# Substitutions in a minibinder against a DUF4258 protein

The target was a DUF4258 domain-containing protein from the Terrabacteria group.

Target sequence: MYYDRLVLSARFLRDIVSADFTPQDSRDILQALRVLDGQDDTPFVAVHRLEGDRTGAFAAEVSPTVRVTFEHLDGGQLQMLTCEKLA

Starting 88-residue minibinder: QDLDALEPFSDEEADEIYSQLQKRLRERRRAARAKKESASFDDEPIEQLVDVLRSGVEQYRRAGKSTPKLEEVGEGFDALAEELAEAQ

Modelled complex:
Amino acid sequence: MYYDRLVLSARFLRDIVSADFTPQDSRDILQALRVLDGQDDTPFVAVHRLEGDRTGAFAAEVSPTVRVTFEHLDGGQLQMLTCEKLA
Amino acid sequence: QDLDALEPFSDEEADEIYSQLQKRLRERRRAARAKKESASFDDEPIEQLVDVLRSGVEQYRRAGKSTPKLEEVGEGFDALAEELAEAQ
Repeated sequence: MYYDRLVLSARFLRDIVSADFTPQDSRDILQALRVLDGQDDTPFVAVHRLEGDRTGAFAAEVSPTVRVTFEHLDGGQLQMLTCEKLA
Repeated sequence: QDLDALEPFSDEEADEIYSQLQKRLRERRRAARAKKESASFDDEPIEQLVDVLRSGVEQYRRAGKSTPKLEEVGEGFDALAEELAEAQ
């Protein structure tokens, strides 16, 4: 599978295989990647700028329990930075 | 695609990814064997996770940022994808 828009960092790849994610979390993450890449347009994935030390980084609200962070690159691409389980 | 933004992949990260993936696959196999006695089986999307990992390794190759360890681990991902496809 190729992603046209997403650039997959080592940290992001490490994050998505974490044993902390349930099977449903992983399905939600995978669908959010398709949406962010433009392969799919549902469900809506809310996006906002992160506050704090990562100036210019954004968060995608994958689910109530999962957040993905990314930054914009030239040419409309997204560098995927982290995938985090929320409390 | 602007792959120059990729940060180096450490050997430890590559090993950890492969180890975590194998752990989740073992757990899925264990849960599948228990399926006859329980309605609680929730199937892991391992095939799709492996596909994402393979895409990431390919991006590192195209950027000229791969390492011998990442290639070794990437071969492991390729073997897993083949095994999982045959089990369908």

Every structure and binding outcome here was computed rather than measured.

1. The first design made Ile17Trp + Gln59Phe in the starting binder, the initial template. Ile17 in helix 1 lay against target Leu13, Arg14 and Val17, while Gln59 in helix 2 hydrogen-bonded to the backbone of target Leu6 and Leu8. The predicted binding outcome, relative to the template, was a loss. Tryptophan kept the same neighbours and phenylalanine reached target Met1 and Val7, but the ring could not replace glutamine's hydrogen bonds, a plausible cost.

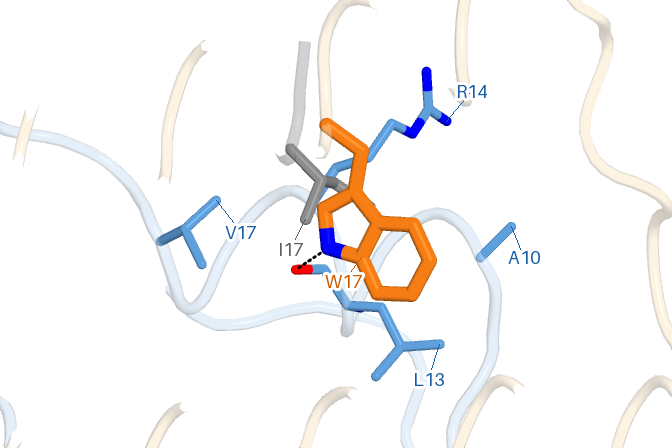
Ile17Trp beside target Ala10, Leu13, Arg14 and Val17, with the old side chain gray, the new one orange and target residues blue. Throughout, dashed lines are the polar contacts of just the one model drawn; some don't hold up in repeat predictions, and the text doesn't count them.

2. Leu6Val + Glu16Asp changed a leucine in the N-terminal loop that touched target Val7, and a helix 1 glutamate salt-bridged to target Arg14. Predicted binding dropped. Valine met target Gln79 instead, aspartate only grazed target Arg14, and binder Ala5 lost its backbone hydrogen bond to target Gln79. Both new side chains are a carbon shorter and probably lacked the reach for the original contacts.

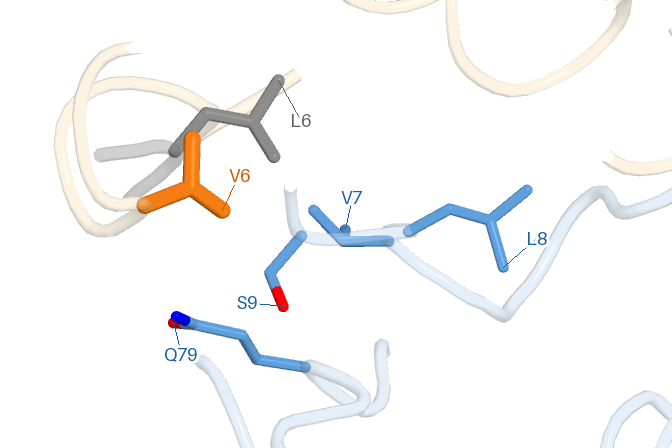
Leu6Val with target Val7, Leu8, Ser9 and Gln79.

3. Leu53Ile + Glu58Pro altered helix 2, where Leu53 rested on target Leu13 and Val17 and Glu58 brushed target Tyr2. The computed verdict was a large loss. The binder could not be placed reliably, so its new contacts were unknown. Proline lacks the backbone NH that a helix relies on and may have disrupted this one, though isoleucine could have contributed.

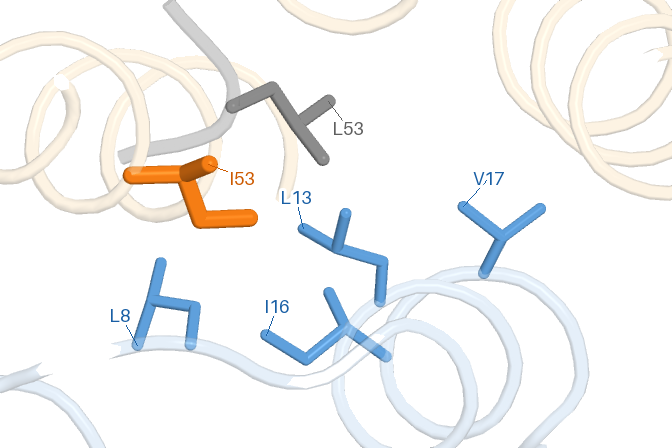
Leu53Ile with target Leu8, Leu13, Ile16 and Val17.

4. Arg24Tyr + Tyr60Lys replaced two hydrogen-bonding residues. Arg24 in helix 1 bonded to target Ser26 and the backbone of target Ile16 and Ser18, and Tyr60 in helix 2 to the backbone of target Ala10. The interface was predicted to be far worse than the template's. No dependable complex emerged. Arginine can donate several hydrogen bonds at once, which tyrosine's single hydroxyl probably could not reproduce, but the lysine's share was unresolved.

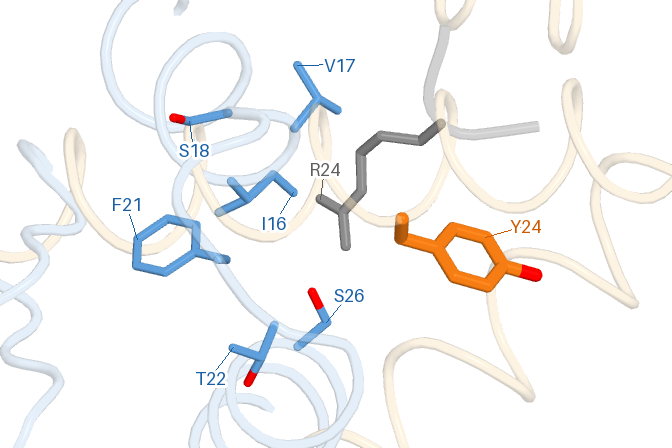
Arg24Tyr, laid onto the earlier design's pose, near target Ile16, Val17, Ser18 and Ser26.

5. Val52Met + Tyr60Phe changed a helix 2 valine nestled against target Tyr3, Ile16 and Leu33, and removed the hydroxyl bonded to target Ala10. This binder was predicted to match the template, which was kept. Methionine left target Leu33 but added Leu8, Leu13 and Leu30, while phenylalanine leaned on target Ala10. The hydrophobic patch seemed to accept a longer, flexible side chain, although the extra contacts brought no net benefit.

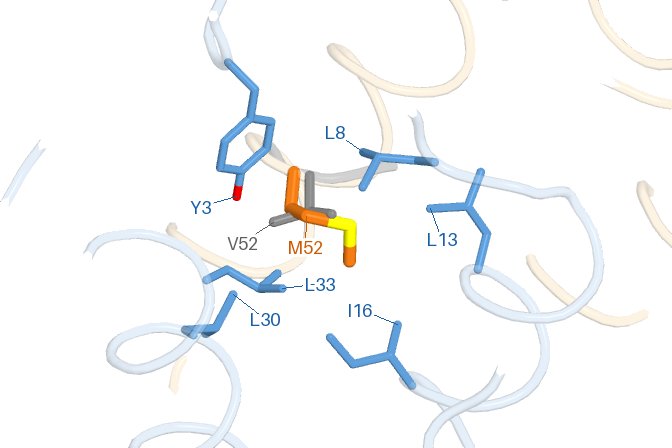
Val52Met among target Tyr3, Leu8, Leu13, Ile16, Leu30 and Leu33.

6. Ile17Thr + Leu53Trp changed one residue in each of the two helices, both touching target Leu13 and Val17. Against the template, the modelled outcome was a loss. Threonine retained only target Val17, while tryptophan contacted target Leu13 and hydrogen-bonded to its backbone. A polar group and a bulky ring may have suited this greasy surface less well than two aliphatic side chains.

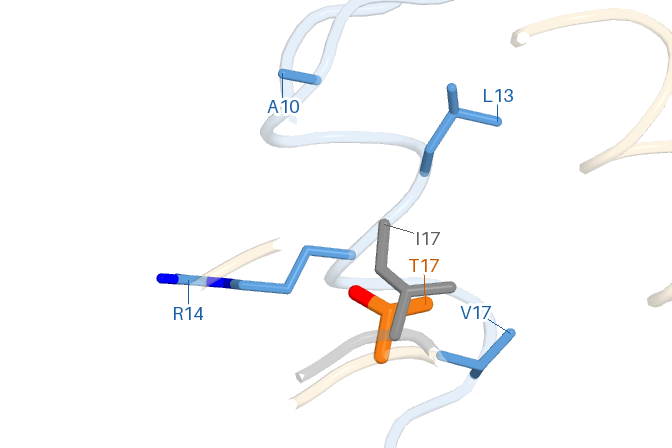
Ile17Thr with target Ala10, Leu13, Arg14 and Val17.

7. Leu6Arg + Glu13Asp replaced the loop leucine on target Val7 and a helix 1 glutamate paired with target Arg14. Predicted binding stayed level, and the template stood. Arginine only skimmed target Val7 and Leu8, while aspartate preserved the salt bridge. The leucine's packing thus looked dispensable, which pointed tentatively to Glu16Asp as the costlier substitution in design 2.

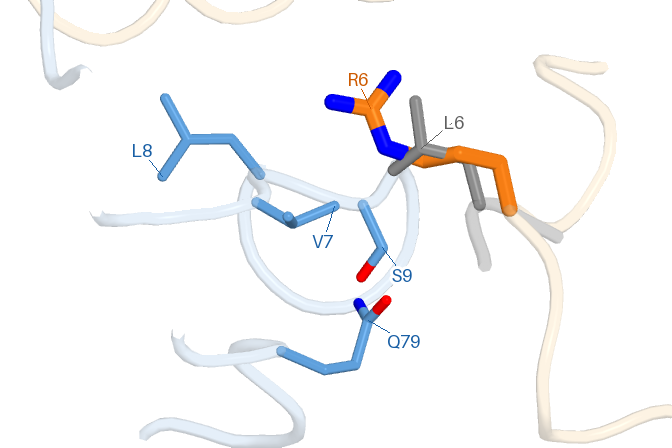
Leu6Arg with target Val7, Leu8, Ser9 and Gln79.

8. Glu7Ser + Tyr60Pro involved a loop residue with no lasting target contact and the tyrosine bonded to target Ala10. The predicted verdict was a large loss. There was no trustworthy binding arrangement to inspect. Since phenylalanine had been tolerated here, distortion of helix 2 by proline seemed a likelier cause than the missing hydroxyl.

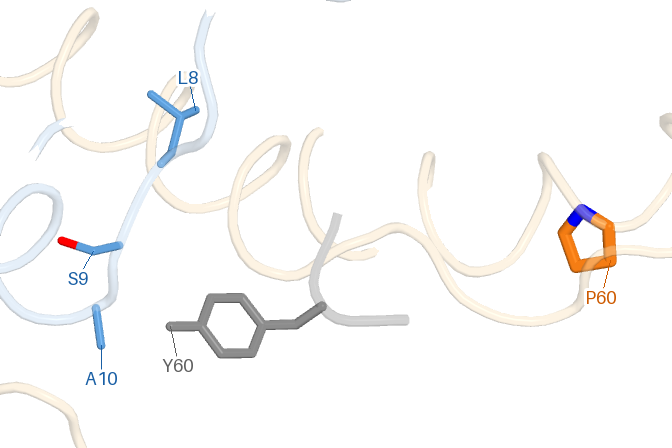
Tyr60Pro, laid onto the earlier design's pose, beside target Leu8, Ser9 and Ala10.

9. Leu49Ala + Leu53Val shortened two helix 2 leucines, the first touching target Leu30 and the second target Leu13 and Val17. The computed interface was likely worse than the template's. Both smaller residues hardly reached those partners. Binder Leu21 picked up target Val17, apparently too little to make up for the lost hydrophobic packing.

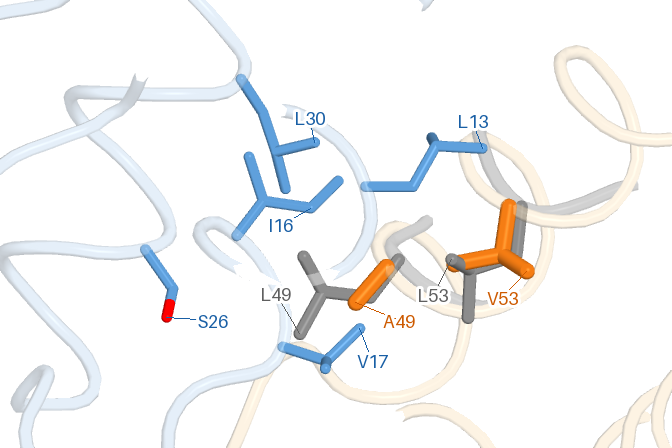
Leu49Ala + Leu53Val with target Leu13, Ile16, Val17, Ser26 and Leu30.

10. Glu7Asn + Ile17Tyr changed the unengaged loop glutamate and the isoleucine on target Leu13, Arg14 and Val17. This binder was expected to underperform the template. Asparagine grazed target Ala10, tyrosine missed target Val17, and binder Glu16 stopped packing against target Arg14, as it had with tryptophan and threonine at position 17. The ring may have unsettled its neighbours, and binder Leu3 and Ala5 lost contacts too.

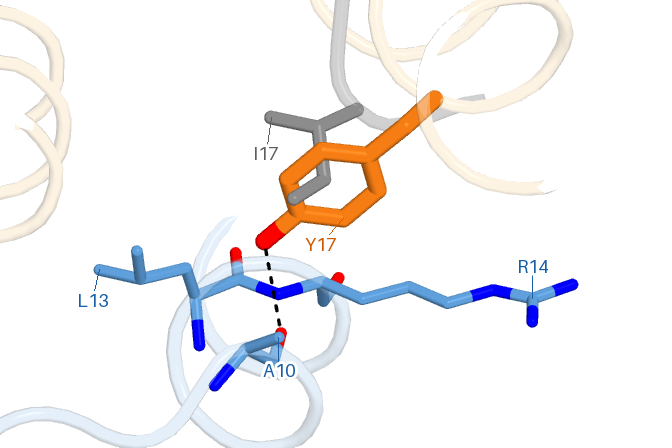
Ile17Tyr, with the old binder laid onto the new pose, near target Ala10, Leu13 and Arg14.

11. Glu58Pro + Tyr60Phe revisited the helix 2 residues that brushed target Tyr2 and bonded to target Ala10. The predicted outcome, compared with the template, was a large loss. The binder's position was again uncertain. Tyr60Phe had been tolerated in design 5, whereas both designs carrying Glu58Pro fared badly, making a disrupted helix the likelier explanation.

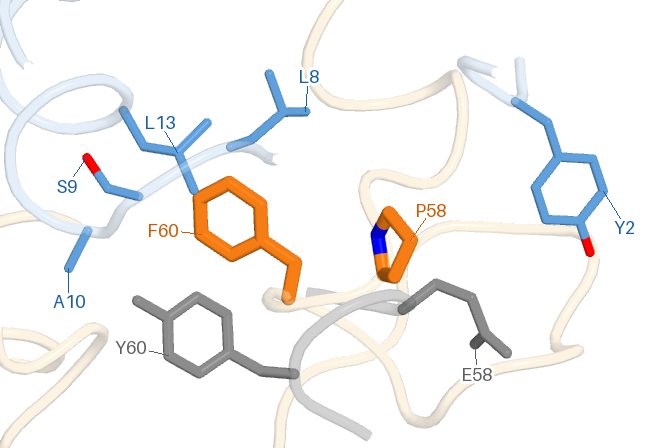
Glu58Pro + Tyr60Phe, laid onto the earlier design's pose, with target Tyr2, Leu8, Ala10 and Leu13.

12. Ala5His + Val52His replaced the loop alanine contacting target Leu73 and Gln79, and the valine on target Tyr3, Ile16 and Leu33. Modelled binding dropped sharply. Binder His5 scarcely touched the alanine's partners, while His52 hydrogen-bonded to target Tyr3 and lay against target Leu8, Phe12 and Ile16. Burying a polar ring where methionine had been tolerated may have cost more than one hydrogen bond repaid, though either substitution could have been responsible.

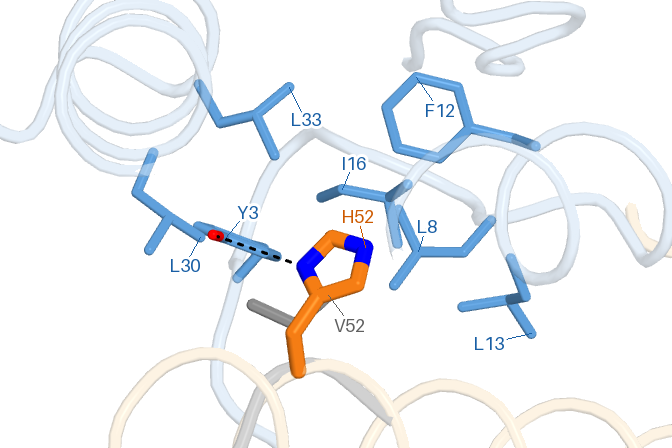
Val52His among target Tyr3, Leu8, Phe12, Ile16 and Leu33.

13. Gln20Leu + Ala39Pro changed a helix 1 glutamine lying on target Val17 and a loop alanine with no regular target partner. The computed verdict was a gain, and this design became the template. Leucine touched both Arg14 and Val17 of the target, and binder Arg24 gained a contact with target Val17 as binder Ile17 lost one. Leucine probably suited that nonpolar surface better. Pro39 stayed unengaged but might have stiffened its loop, so neither substitution earned sole credit.

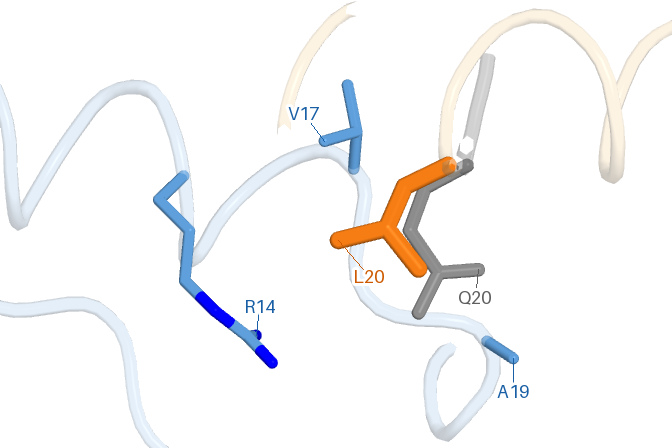
Gln20Leu with target Arg14, Val17 and Ala19.

14. Ile17Val + Glu58Arg was made on the new template, where Ile17 touched target Leu13 and Arg14 and Glu58 had no consistent partner. The predicted interface was likely better, and both substitutions joined the template. Valine kept only target Arg14, while arginine hydrogen-bonded to the backbone of target Met1 and lay along target Tyr2. That hold on the target's N-terminus may have helped, as might a compact nonpolar residue one turn from binder Leu20.

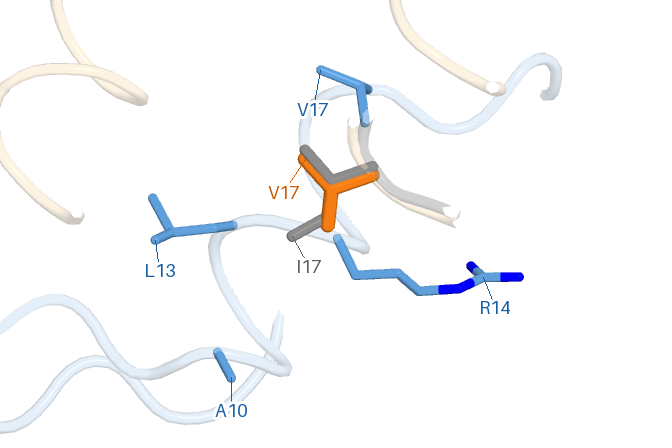
Ile17Val with target Ala10, Leu13, Arg14 and Val17.

15. Pro8Val + Arg58Lys exchanged a loop proline without lasting target contacts and the arginine on target Met1 and Tyr2. The binder was predicted to match the template and was not carried forward. Neither new residue engaged the target consistently. The contacts did not explain the tie, which cautioned against crediting the previous gain to arginine alone.

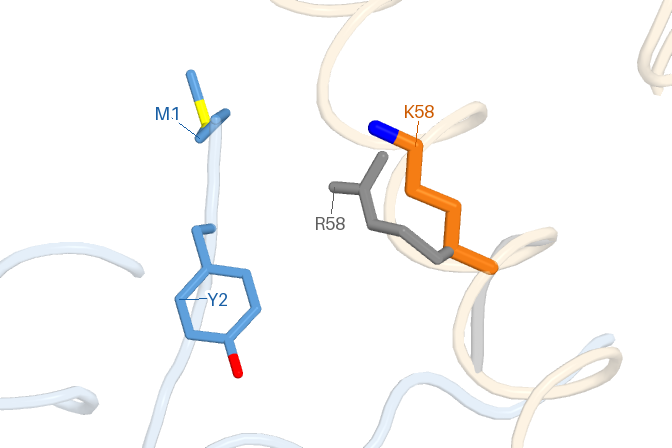
Arg58Lys with target Met1 and Tyr2.

16. Asp42Thr + Tyr60Trp changed a loop aspartate that touched target Pro23 and salt-bridged to target Arg27, along with the tyrosine bonded to target Ala10. Relative to the template, the computed outcome was a large loss. Threonine only brushed target Arg27, tryptophan lay on target Ala10 and Leu13, and binder Gln1 lost its hydrogen bonds. Removing the charge pair was a plausible cause, as was the larger ring.

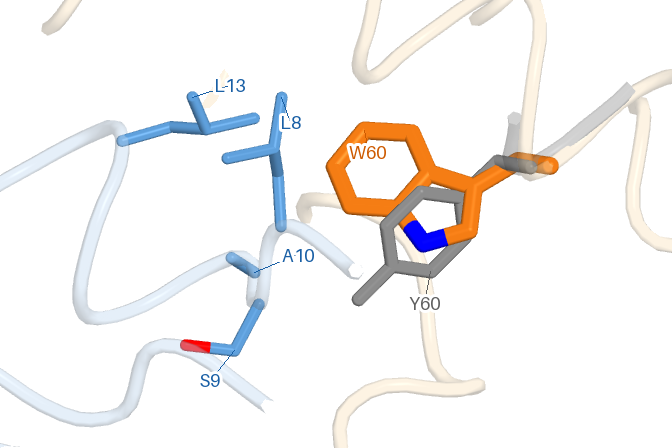
Tyr60Trp with target Leu8, Ser9, Ala10 and Leu13.

17. Gln1Ser + Tyr60Asn replaced the N-terminal glutamine, hydrogen-bonded to the backbone of target Tyr3 and Leu6, and the tyrosine bonded to target Ala10. Predicted binding stayed level, leaving the template unchanged. Neither new residue held a stable contact, but binder Asp2 moved away from the like charge of target Asp74 to meet target Leu73 and Gly75. That shift may have compensated, or the lost bonds may have mattered little.

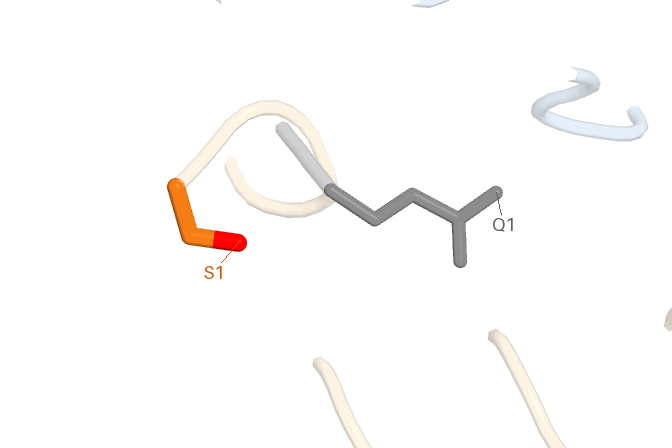
Gln1Ser, with the old binder laid onto the new pose.

The best binder overall was design 14, carrying Ile17Val + Gln20Leu + Ala39Pro + Glu58Arg. It was predicted to bind far better than the starting design, with a confidently modelled interface.

Final sequence: QDLDALEPFSDEEADEVYSLLQKRLRERRRAARAKKESPSFDDEPIEQLVDVLRSGVRQYRRAGKSTPKLEEVGEGFDALAEELAEAQ

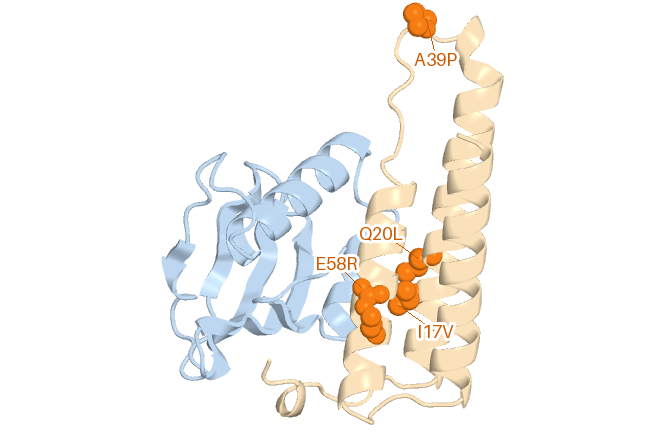
The whole final complex, with the target pale blue, the binder pale orange and side chains that differ from the start as orange spheres.

The predictions favored a binder that covered the target's hydrophobic face with aliphatic side chains: Leu20 on target Val17, Leu49 on target Leu30, Val52 on target Tyr3, Ile16 and Leu33, and Leu53 on target Leu13 and Val17. Binder position 17 did best with valine or isoleucine, and position 52 tolerated methionine.

Around that core, the favored design kept salt bridges from Glu16 to target Arg14 and from Asp42 to target Arg27, with Arg24 and Gln59 hydrogen-bonding to the target's backbone. Arginine or lysine suited binder position 58, while positions 1, 6 and 60 allowed some variation.

Because substitutions came in pairs, these preferences remain inferences. The predictions argued most consistently against proline in helix 2. They also disfavored aromatic or polar residues at position 17, histidines at 5 and 52 together, shrinking Leu49 and Leu53, and giving up the polar contacts of Glu16, Arg24, Asp42 or Gln59.